This nanobody design campaign was run against the carboxypeptidase regulatory-like domain-containing protein.

Target sequence: MTWITLFGVAIVVPALYHYPKAYATPVHAHDRACSVASLKGTYAFRRTGVNNVAGGPIAQIGIAVFNGDGTRGPIRTSRSTNGEIRDWTDVPPSGSYTVDPDCTGSFFDADGTKSNNVVVLDGGKRFFLLSVAPDTITVEEGHRFEGAD

Starting nanobody: QVQLVETGGGLVQTGGSLRLSCKASGRYFSRLAYGWFRQAPGKERDFVAKIYSSGKITTYADSVKGRFTISRDNASNMVYLLMNNLKPEDTAVYYCAADASNYDGRLIEGEVDYWGQGTQVTVSS

Backbone model:
Amino acid sequence: MTWITLFGVAIVVPALYHYPKAYATPVHAHDRACSVASLKGTYAFRRTGVNNVAGGPIAQIGIAVFNGDGTRGPIRTSRSTNGEIRDWTDVPPSGSYTVDPDCTGSFFDADGTKSNNVVVLDGGKRFFLLSVAPDTITVEEGHRFEGAD
Amino acid sequence: QVQLVETGGGLVQTGGSLRLSCKASGRYFSRLAYGWFRQAPGKERDFVAKIYSSGKITTYADSVKGRFTISRDNASNMVYLLMNNLKPEDTAVYYCAADASNYDGRLIEGEVDYWGQGTQVTVSS
Repeated sequence: MTWITLFGVAIVVPALYHYPKAYATPVHAHDRACSVASLKGTYAFRRTGVNNVAGGPIAQIGIAVFNGDGTRGPIRTSRSTNGEIRDWTDVPPSGSYTVDPDCTGSFFDADGTKSNNVVVLDGGKRFFLLSVAPDTITVEEGHRFEGAD
Repeated sequence: QVQLVETGGGLVQTGGSLRLSCKASGRYFSRLAYGWFRQAPGKERDFVAKIYSSGKITTYADSVKGRFTISRDNASNMVYLLMNNLKPEDTAVYYCAADASNYDGRLIEGEVDYWGQGTQVTVSS
């Protein structure tokens, strides 16, 4: 019980030995370490949920390119927001991303605002995204379908 | 969810100045990127300027760079376009635009979530 060690001066703190380092230890770092290079190539994605800032329920599909260096490539996408269709639209490259060794990371807008959290799967062949924008409840998944080169 | 109302258009002589205003109604003002677009008669709607949600990054079309300034005031929910050294080529309907996309608030016409009604700017020679 590591919280016992909070009462005094320099008590030898067995907390380091009583807690498995699973919370801080990247189990993935030994076998499946990730980096920004894990997201490289062309991915098909779909996104669903509710974006009340944009007008309600949303469904979206597209193709996204990741450069494998923390920069995002172009997107071609089509979206329905509460039944209002936006047909195929090309979106130029913008923003950035991070991927930590534990295969979690984040996406950022060009101005540095965090827009999504990401989990990278299968060595980078798949990902899940969660929007962190307020009043937005959307998830996205992506699947690489063209090689990383 | 968000309504945008432009004001400040009008008739001005070449070399003159105008300031357009865009009042945004609804919550989330500080979370949106905003921009200005313009459409001359018989032409496509063209990008003019954008300001990101942080207010720290602005971008401009080449044709207006150095002459136009976009700004925002989160306390009053206002977006502005200051237009200096106006030219006849600047004559257009000017539209305020807002974007709530999770892909960078890019203010590309296909990704704009809300449009204003437009305000006419006419630059006489």

Every structure and every effect on binding described here is a model's reasonable guess, not a laboratory measurement, and whether any of these designs truly binds is unknown. Residues are numbered by simple count along each chain shown.

The first mutant carried S53R, in CDR2. Ser53 sat close to the target's Asp111 and Thr113 but made little of either. The mutation was predicted to be a gain for binding, so S53R was kept and became part of the working design. The new Arg53 formed a salt bridge with the target's Asp109, and nearby in CDR1 the binder's Arg31 picked up one with Asp135. The likely reason is charge: this edge of the target is acidic, and a positive side chain suits it.

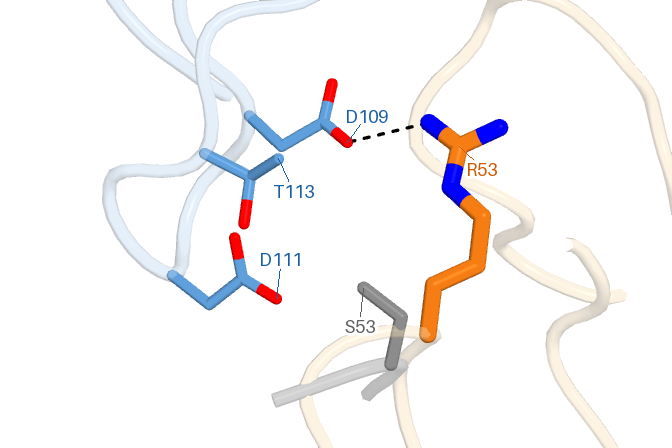
Close-up of S53R, with the old side chain in gray, the new one in orange and the target's Asp109, Asp111 and Thr113 in blue. Dashes in these pictures mark polar contacts in a single prediction; a bond that most other predictions lack is treated as absent in the text.

Next came Y28N, in CDR1. In the working design, Tyr28 lay against the target's Asn52, Val53 and Asp135. Once Y28N was introduced, the interaction between binder and target was predicted to weaken severely, and the mutation was dropped. Asn28 kept only the contact with Val53. Asparagine is smaller than tyrosine and has no aromatic ring, so it probably could not cover the same surface.

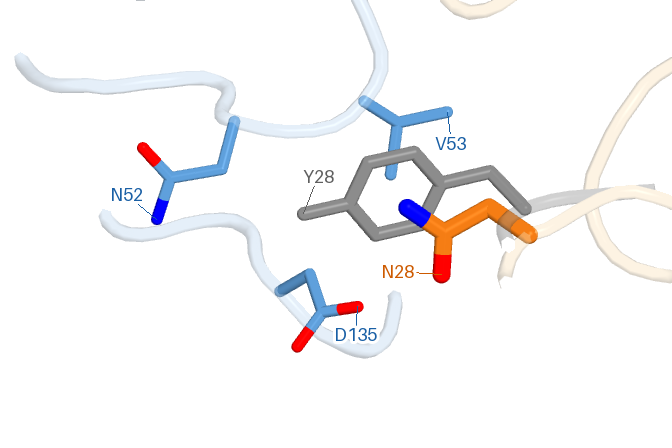
Close-up of Y28N beside the target's Asn52, Val53 and Asp135.

The third mutant tested N102I, in CDR3, where Asn102 rested against the target's Arg47. With this mutation, the complex was expected to form about as readily as before, so the working design stayed as it was. Ile102 still lay against Arg47. Elsewhere, the binder's Tyr103 gained a hydrogen bond to Glu140 while Arg27 lost its salt bridge with Asp135. Since the contact at position 102 itself survived, a small net effect is plausible.

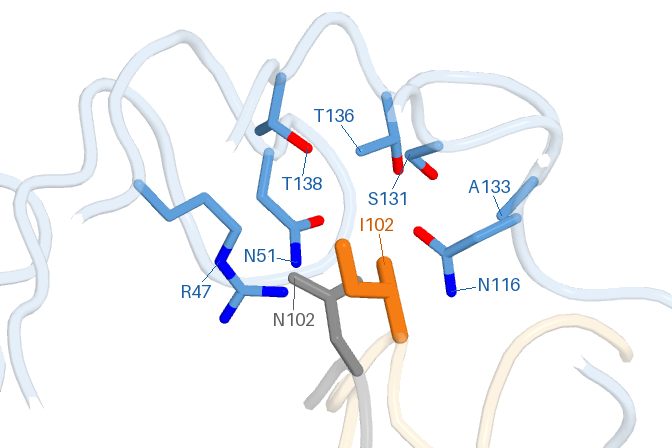
Close-up of N102I, with the target's Arg47, Asn51, Asn116, Ser131, Ala133, Thr136 and Thr138 drawn.

Two mutations then came together: Y28V + Y114M. Tyr28 still touched Asn52, Val53 and Asp135, while Tyr114, at the end of CDR3, lay on the target's Ala54 and used its side chain to hydrogen-bond to the backbone of Val53 and Gly55. The double mutant was a far weaker predicted hit than the working design, and neither mutation was kept. Val28 touched Pro134 and Asp135 but lost Asn52 and Val53, and Met114 was left with only slight contact and no hydrogen bonds. Both changes removed a tyrosine's ring and hydroxyl, which may be the cause, but the pair can't be separated here.

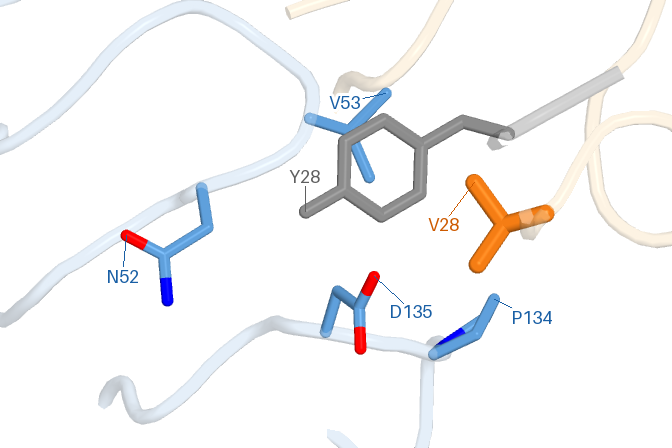
Close-up of Y28V, one of the two mutations, near the target's Asn52, Val53, Pro134 and Asp135.

D104H followed, in CDR3. Asp104 had a hydrogen bond to the target's Ser94 but also sat against Asp109, which carries the same negative charge. Placed in the working design, D104H left predicted binding where it was, and it was not carried forward. His104 turned up against Ile75 instead. Losing the hydrogen bond and losing the like-charge clash may roughly have cancelled out.

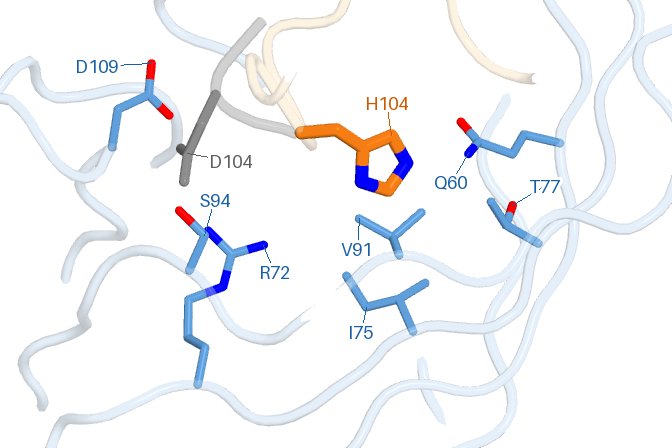
Close-up of D104H, with the target's Gln60, Arg72, Ile75, Thr77, Val91, Ser94 and Asp109 drawn.

In G110D, the change was from a CDR3 glycine, with no side chain to offer, that made only slight contact with the target's Arg86 and Thr89. Under G110D, the predicted affinity did not move, and the glycine stayed. Asp110 settled against Thr89, and the binder's Asp104 formed a salt bridge with Arg72. Against that, Arg27 lost its salt bridge with Asp135, and Ser54 lost the hydrogen bond from its backbone to Asp111. These gains and losses may have offset each other.

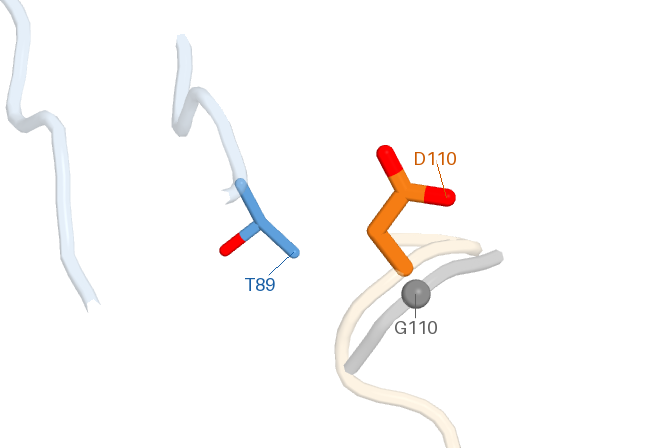
Close-up of G110D next to the target's Thr89.

The next mutant paired S54H + G110Y. Ser54, in CDR2, lay against the target's Asp111 and hydrogen-bonded to it through both backbone and side chain; Gly110 was again the lightly touching residue near Arg86 and Thr89. The pair was predicted to be a heavy loss for binding, and both mutations were discarded. The model could not place this binder on the target with any confidence, so there are no new contacts to interpret. Both replacements are much bulkier than the originals, and crowding is one possible cause, though which residue mattered more is unknown.

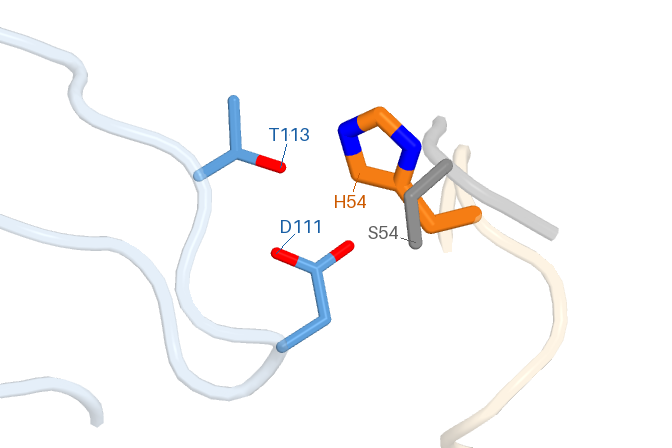
Close-up of S54H, one of the two mutations, near the target's Asp111 and Thr113.

Y103D + D104P changed two neighbors in CDR3. Tyr103 touched the target's Gln60, Ile75 and Val91, with a hydrogen bond to Gln60, and Asp104 had its hydrogen bond to Ser94 and its uneasy closeness to Asp109. With both in place, the interaction was predicted to weaken, and the working design was left unchanged. Asp103 kept only Val91, and Pro104 lay against Ser94 without a hydrogen bond. Swapping a large aromatic residue for a small charged one probably gave up contact area, but the proline may have contributed as well.

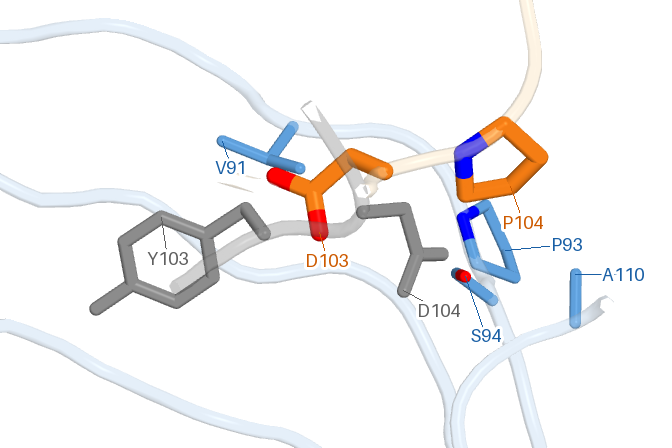
Close-up of Y103D + D104P, with the old binder laid onto the new pose and the target's Val91, Pro93, Ser94 and Ala110 drawn.

E111H targeted the far end of CDR3. Glu111 formed a salt bridge with the target's Arg79, hydrogen-bonded to it through its own backbone, and lay against Thr89. With E111H, the complex was expected to form less readily, so the glutamate was retained. His111 still touched Thr89, but both links to Arg79 were gone. The lost backbone hydrogen bond is a likely part of the explanation.

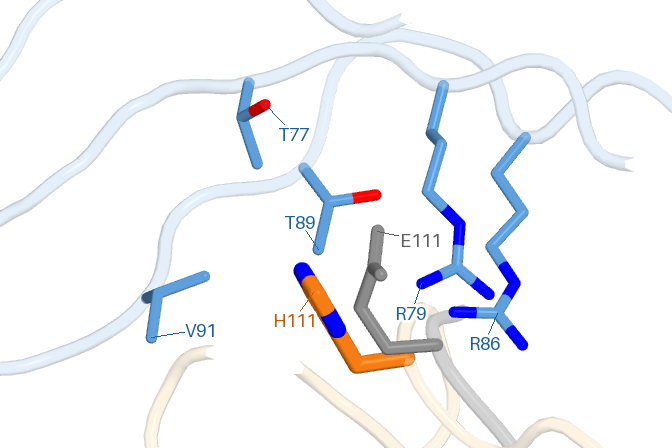
Close-up of E111H among the target's Thr77, Arg79, Arg86, Thr89 and Val91.

Y28F returned to CDR1 and took only the hydroxyl from Tyr28, the residue lying on Asn52, Val53 and Asp135. The Y28F binder was a comparable predicted hit to the working design, which kept its tyrosine. Phe28 touched the same three target residues. The ring, rather than the hydroxyl, seems to do the work here, which also fits the steep predicted losses of the mutants with asparagine or valine at this position.

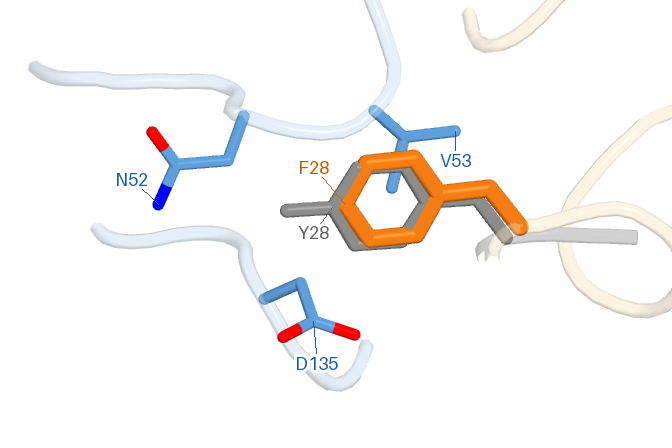
Close-up of Y28F against the target's Asn52, Val53 and Asp135.

E111L went to the same glutamate that had held Arg79 and touched Thr89. Placed in the working design, it favorably shifted predicted binding, and it was carried forward alongside S53R. Leu111 gave up the salt bridge but kept the backbone hydrogen bond to Arg79, and it now lay against Thr77, Arg86 and Thr89. The added greasy contact probably outweighed the lost charge pairing.

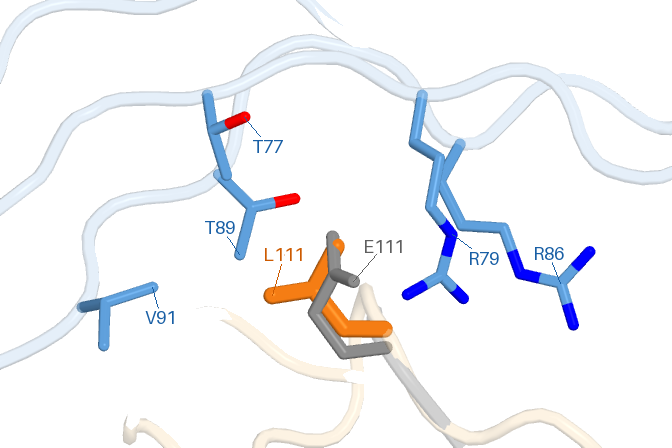
Close-up of E111L, with the target's Thr77, Arg79, Arg86, Thr89 and Val91 drawn.

Another CDR3 pair was D104Y + G110N. In the updated working design, Asp104 formed a salt bridge with the target's Arg72 while still crowding the like-charged Asp109, and Gly110 remained a slight contact near Arg86 and Thr89. Under this pair, the predicted affinity moved upward, and both mutations joined the working design. Tyr104 lay against Phe45 and Ile75. Asn110 hydrogen-bonded to Thr89 and to the backbone of Asp87 through its side chain, and to Arg86 through its backbone. New polar contacts from a residue that had offered almost none are a plausible source of the gain, but the pair doesn't show how the credit divides.

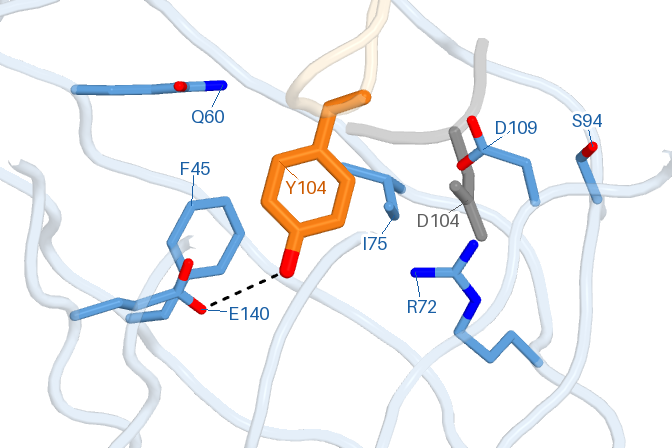
Close-up of D104Y, one of the two mutations, with the target's Phe45, Gln60, Arg72, Ile75, Ser94, Asp109 and Glu140 drawn.

Y103F removed a hydroxyl from CDR3. Tyr103 now touched the target's Arg47, Asn116, Leu129 and Glu140, with a hydrogen bond to Glu140. The mutation was predicted to be binding-neutral, and Tyr103 stayed. That is surprising, because Phe103 moved away from all four and only grazed Arg72. The contacts alone don't explain why so little was lost.

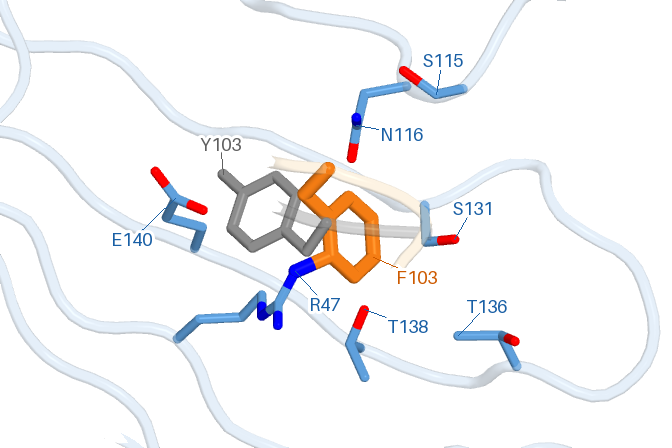
Close-up of Y103F, with the target's Arg47, Ser115, Asn116, Ser131, Thr136, Thr138 and Glu140 drawn.

Three CDR3 mutations were then combined: S101R + N110S + L111I. Ser101 had no steady contact with the target, Asn110 held its hydrogen bonds to Arg86, Asp87 and Thr89, and Leu111 lay on Arg86 and Thr89 with its backbone bonded to Arg79. Once the three were introduced, the interaction was predicted to weaken drastically, and all were rejected. Arg101 found no steady partner, Ser110 kept only slight contact, and Ile111 touched Thr89 while its backbone bonded to Arg86 instead of Arg79. The shorter serine's lost hydrogen bonds may have hurt, but the three effects are tangled together.

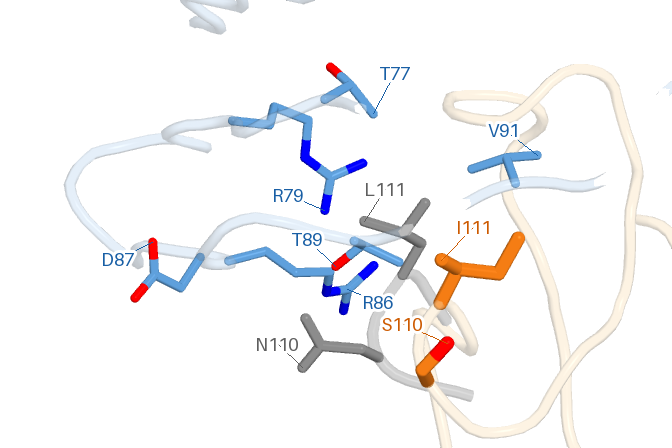
Close-up of L111I + N110S, two of the three mutations, among the target's Thr77, Arg79, Arg86, Asp87, Thr89 and Val91.

Y104D reversed one half of an earlier pair, replacing the Tyr104 that lay on the target's Phe45 and Ile75. The complex was expected to form as readily as before, and the working design kept its tyrosine. Asp104 recovered the hydrogen bond to Ser94, along with the awkward closeness to Asp109. Polar and aromatic contacts seem to be worth about the same here, which suggests that Tyr104 was not essential to the earlier pair's gain.

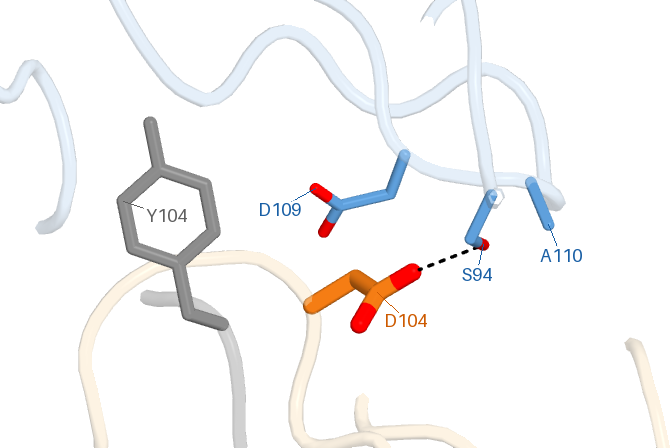
Close-up of Y104D, with the old binder laid onto the new pose and the target's Ser94, Asp109 and Ala110 drawn.

S101R was next tried alone, at the CDR3 serine without a steady target contact. It made a weaker predicted hit than the working design and was not kept. This time Arg101 lay against the target's Arg79. Two positive charges side by side should repel, which is the probable reason.

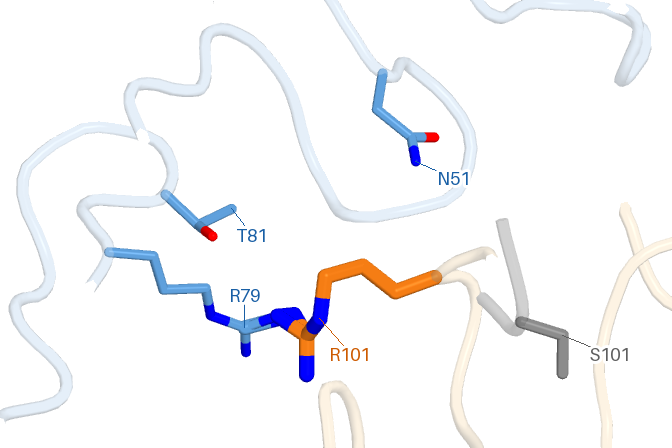
Close-up of S101R near the target's Asn51, Arg79 and Thr81.

Y52P moved to CDR2, where Tyr52 rested on the target's Ala110 and Asp111. The mutation left predicted binding where it was, and Tyr52 was retained. Pro52 still touched Asp111 but lost Ala110, and neighboring Ser54 lost its backbone hydrogen bond to Asp111. The surviving contact with Asp111 may have been enough to hold this edge.

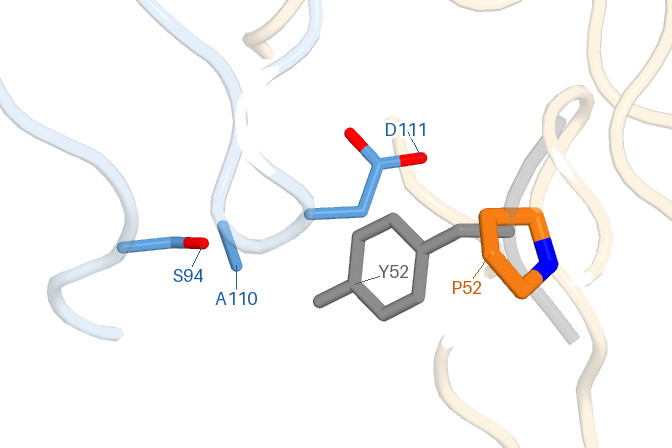
Close-up of Y52P beside the target's Ser94, Ala110 and Asp111.

Another CDR3 mutant combined N102D + Y103F + I108V. Asn102 touched the target's Ala133 and hydrogen-bonded to Thr136, Tyr103 had its contacts around Arg47 and Glu140, and Ile108 lay on Val91 and Pro92. Under these three mutations, the predicted affinity moved upward, and all were carried forward. Asp102 formed a salt bridge with Arg47, a hydrogen bond to Thr138 and another from its backbone to Asn116. Phe103 made only glancing contacts, and Val108 kept Val91 but not Pro92. The new pairing of opposite charges is the likeliest source of the gain, especially as Y103F alone had been neutral, though I108V was never tested by itself.

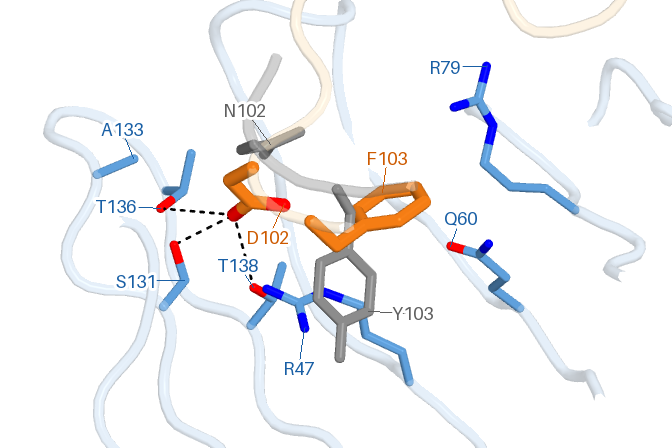
Close-up of Y103F + N102D, two of the three mutations, with the target's Arg47, Gln60, Arg79, Ser131, Ala133, Thr136 and Thr138 drawn.

That last mutant is the best design overall, predicted to be far better than the start. It carries S53R, N102D, Y103F, D104Y, I108V, G110N and E111L.

Final design: QVQLVETGGGLVQTGGSLRLSCKASGRYFSRLAYGWFRQAPGKERDFVAKIYRSGKITTYADSVKGRFTISRDNASNMVYLLMNNLKPEDTAVYYCAADASDFYGRLVENLVDYWGQGTQVTVSS

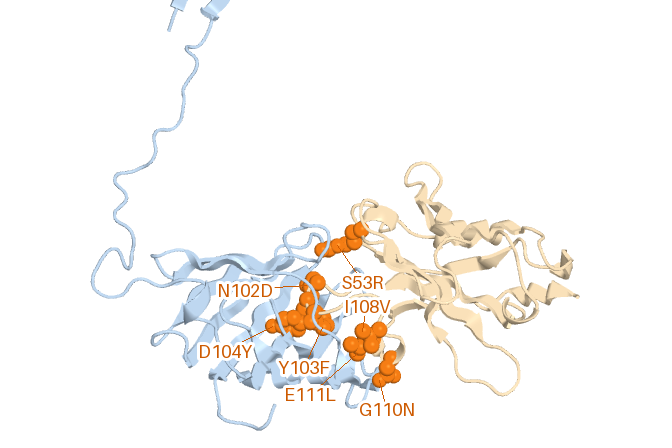
The whole final complex, with the target in pale blue, the binder in pale orange and the side chains that differ from the start shown as orange spheres.

What does this target want from a binder? Around its Asn52, Val53 and Asp135, the predictions favor an aromatic ring at binder position 28: phenylalanine matched tyrosine, while asparagine, and valine in a double mutant, came with large losses. Along the acidic edge formed by Asp109 and Asp111, they favor a positive side chain at position 53. Small Ser54, with its hydrogen bonds to Asp111, looks worth keeping, though its replacement was tested only alongside another change. Position 52 is more forgiving.

In CDR3, position 111 favors leucine, which lies against Thr77, Arg86 and Thr89 and keeps its backbone bonded to Arg79. Histidine was worse there, and isoleucine appeared only in a failed triple mutant. Position 110 seems to suit asparagine, which can reach Thr89 and the backbone of Asp87; aspartate gained nothing over glycine, and bulky tyrosine was part of a failed pair. Position 102 probably benefits from a negative charge facing Arg47, since uncharged isoleucine did no better than asparagine. Position 104 tolerates quite different side chains, and position 103 accepts phenylalanine in place of tyrosine, while the one mutant with aspartate there, paired with a proline, was worse. Tyr114 appears useful for its hydrogen bonds to the target's backbone, though that too rests on a double mutant.

The main thing to avoid is a positive charge at position 101, close to the target's Arg79. More broadly, the predictions favor matching charge to charge: positive side chains toward Asp109 and Asp135, negative ones toward Arg47, and a greasy side chain beside Thr77 and Thr89.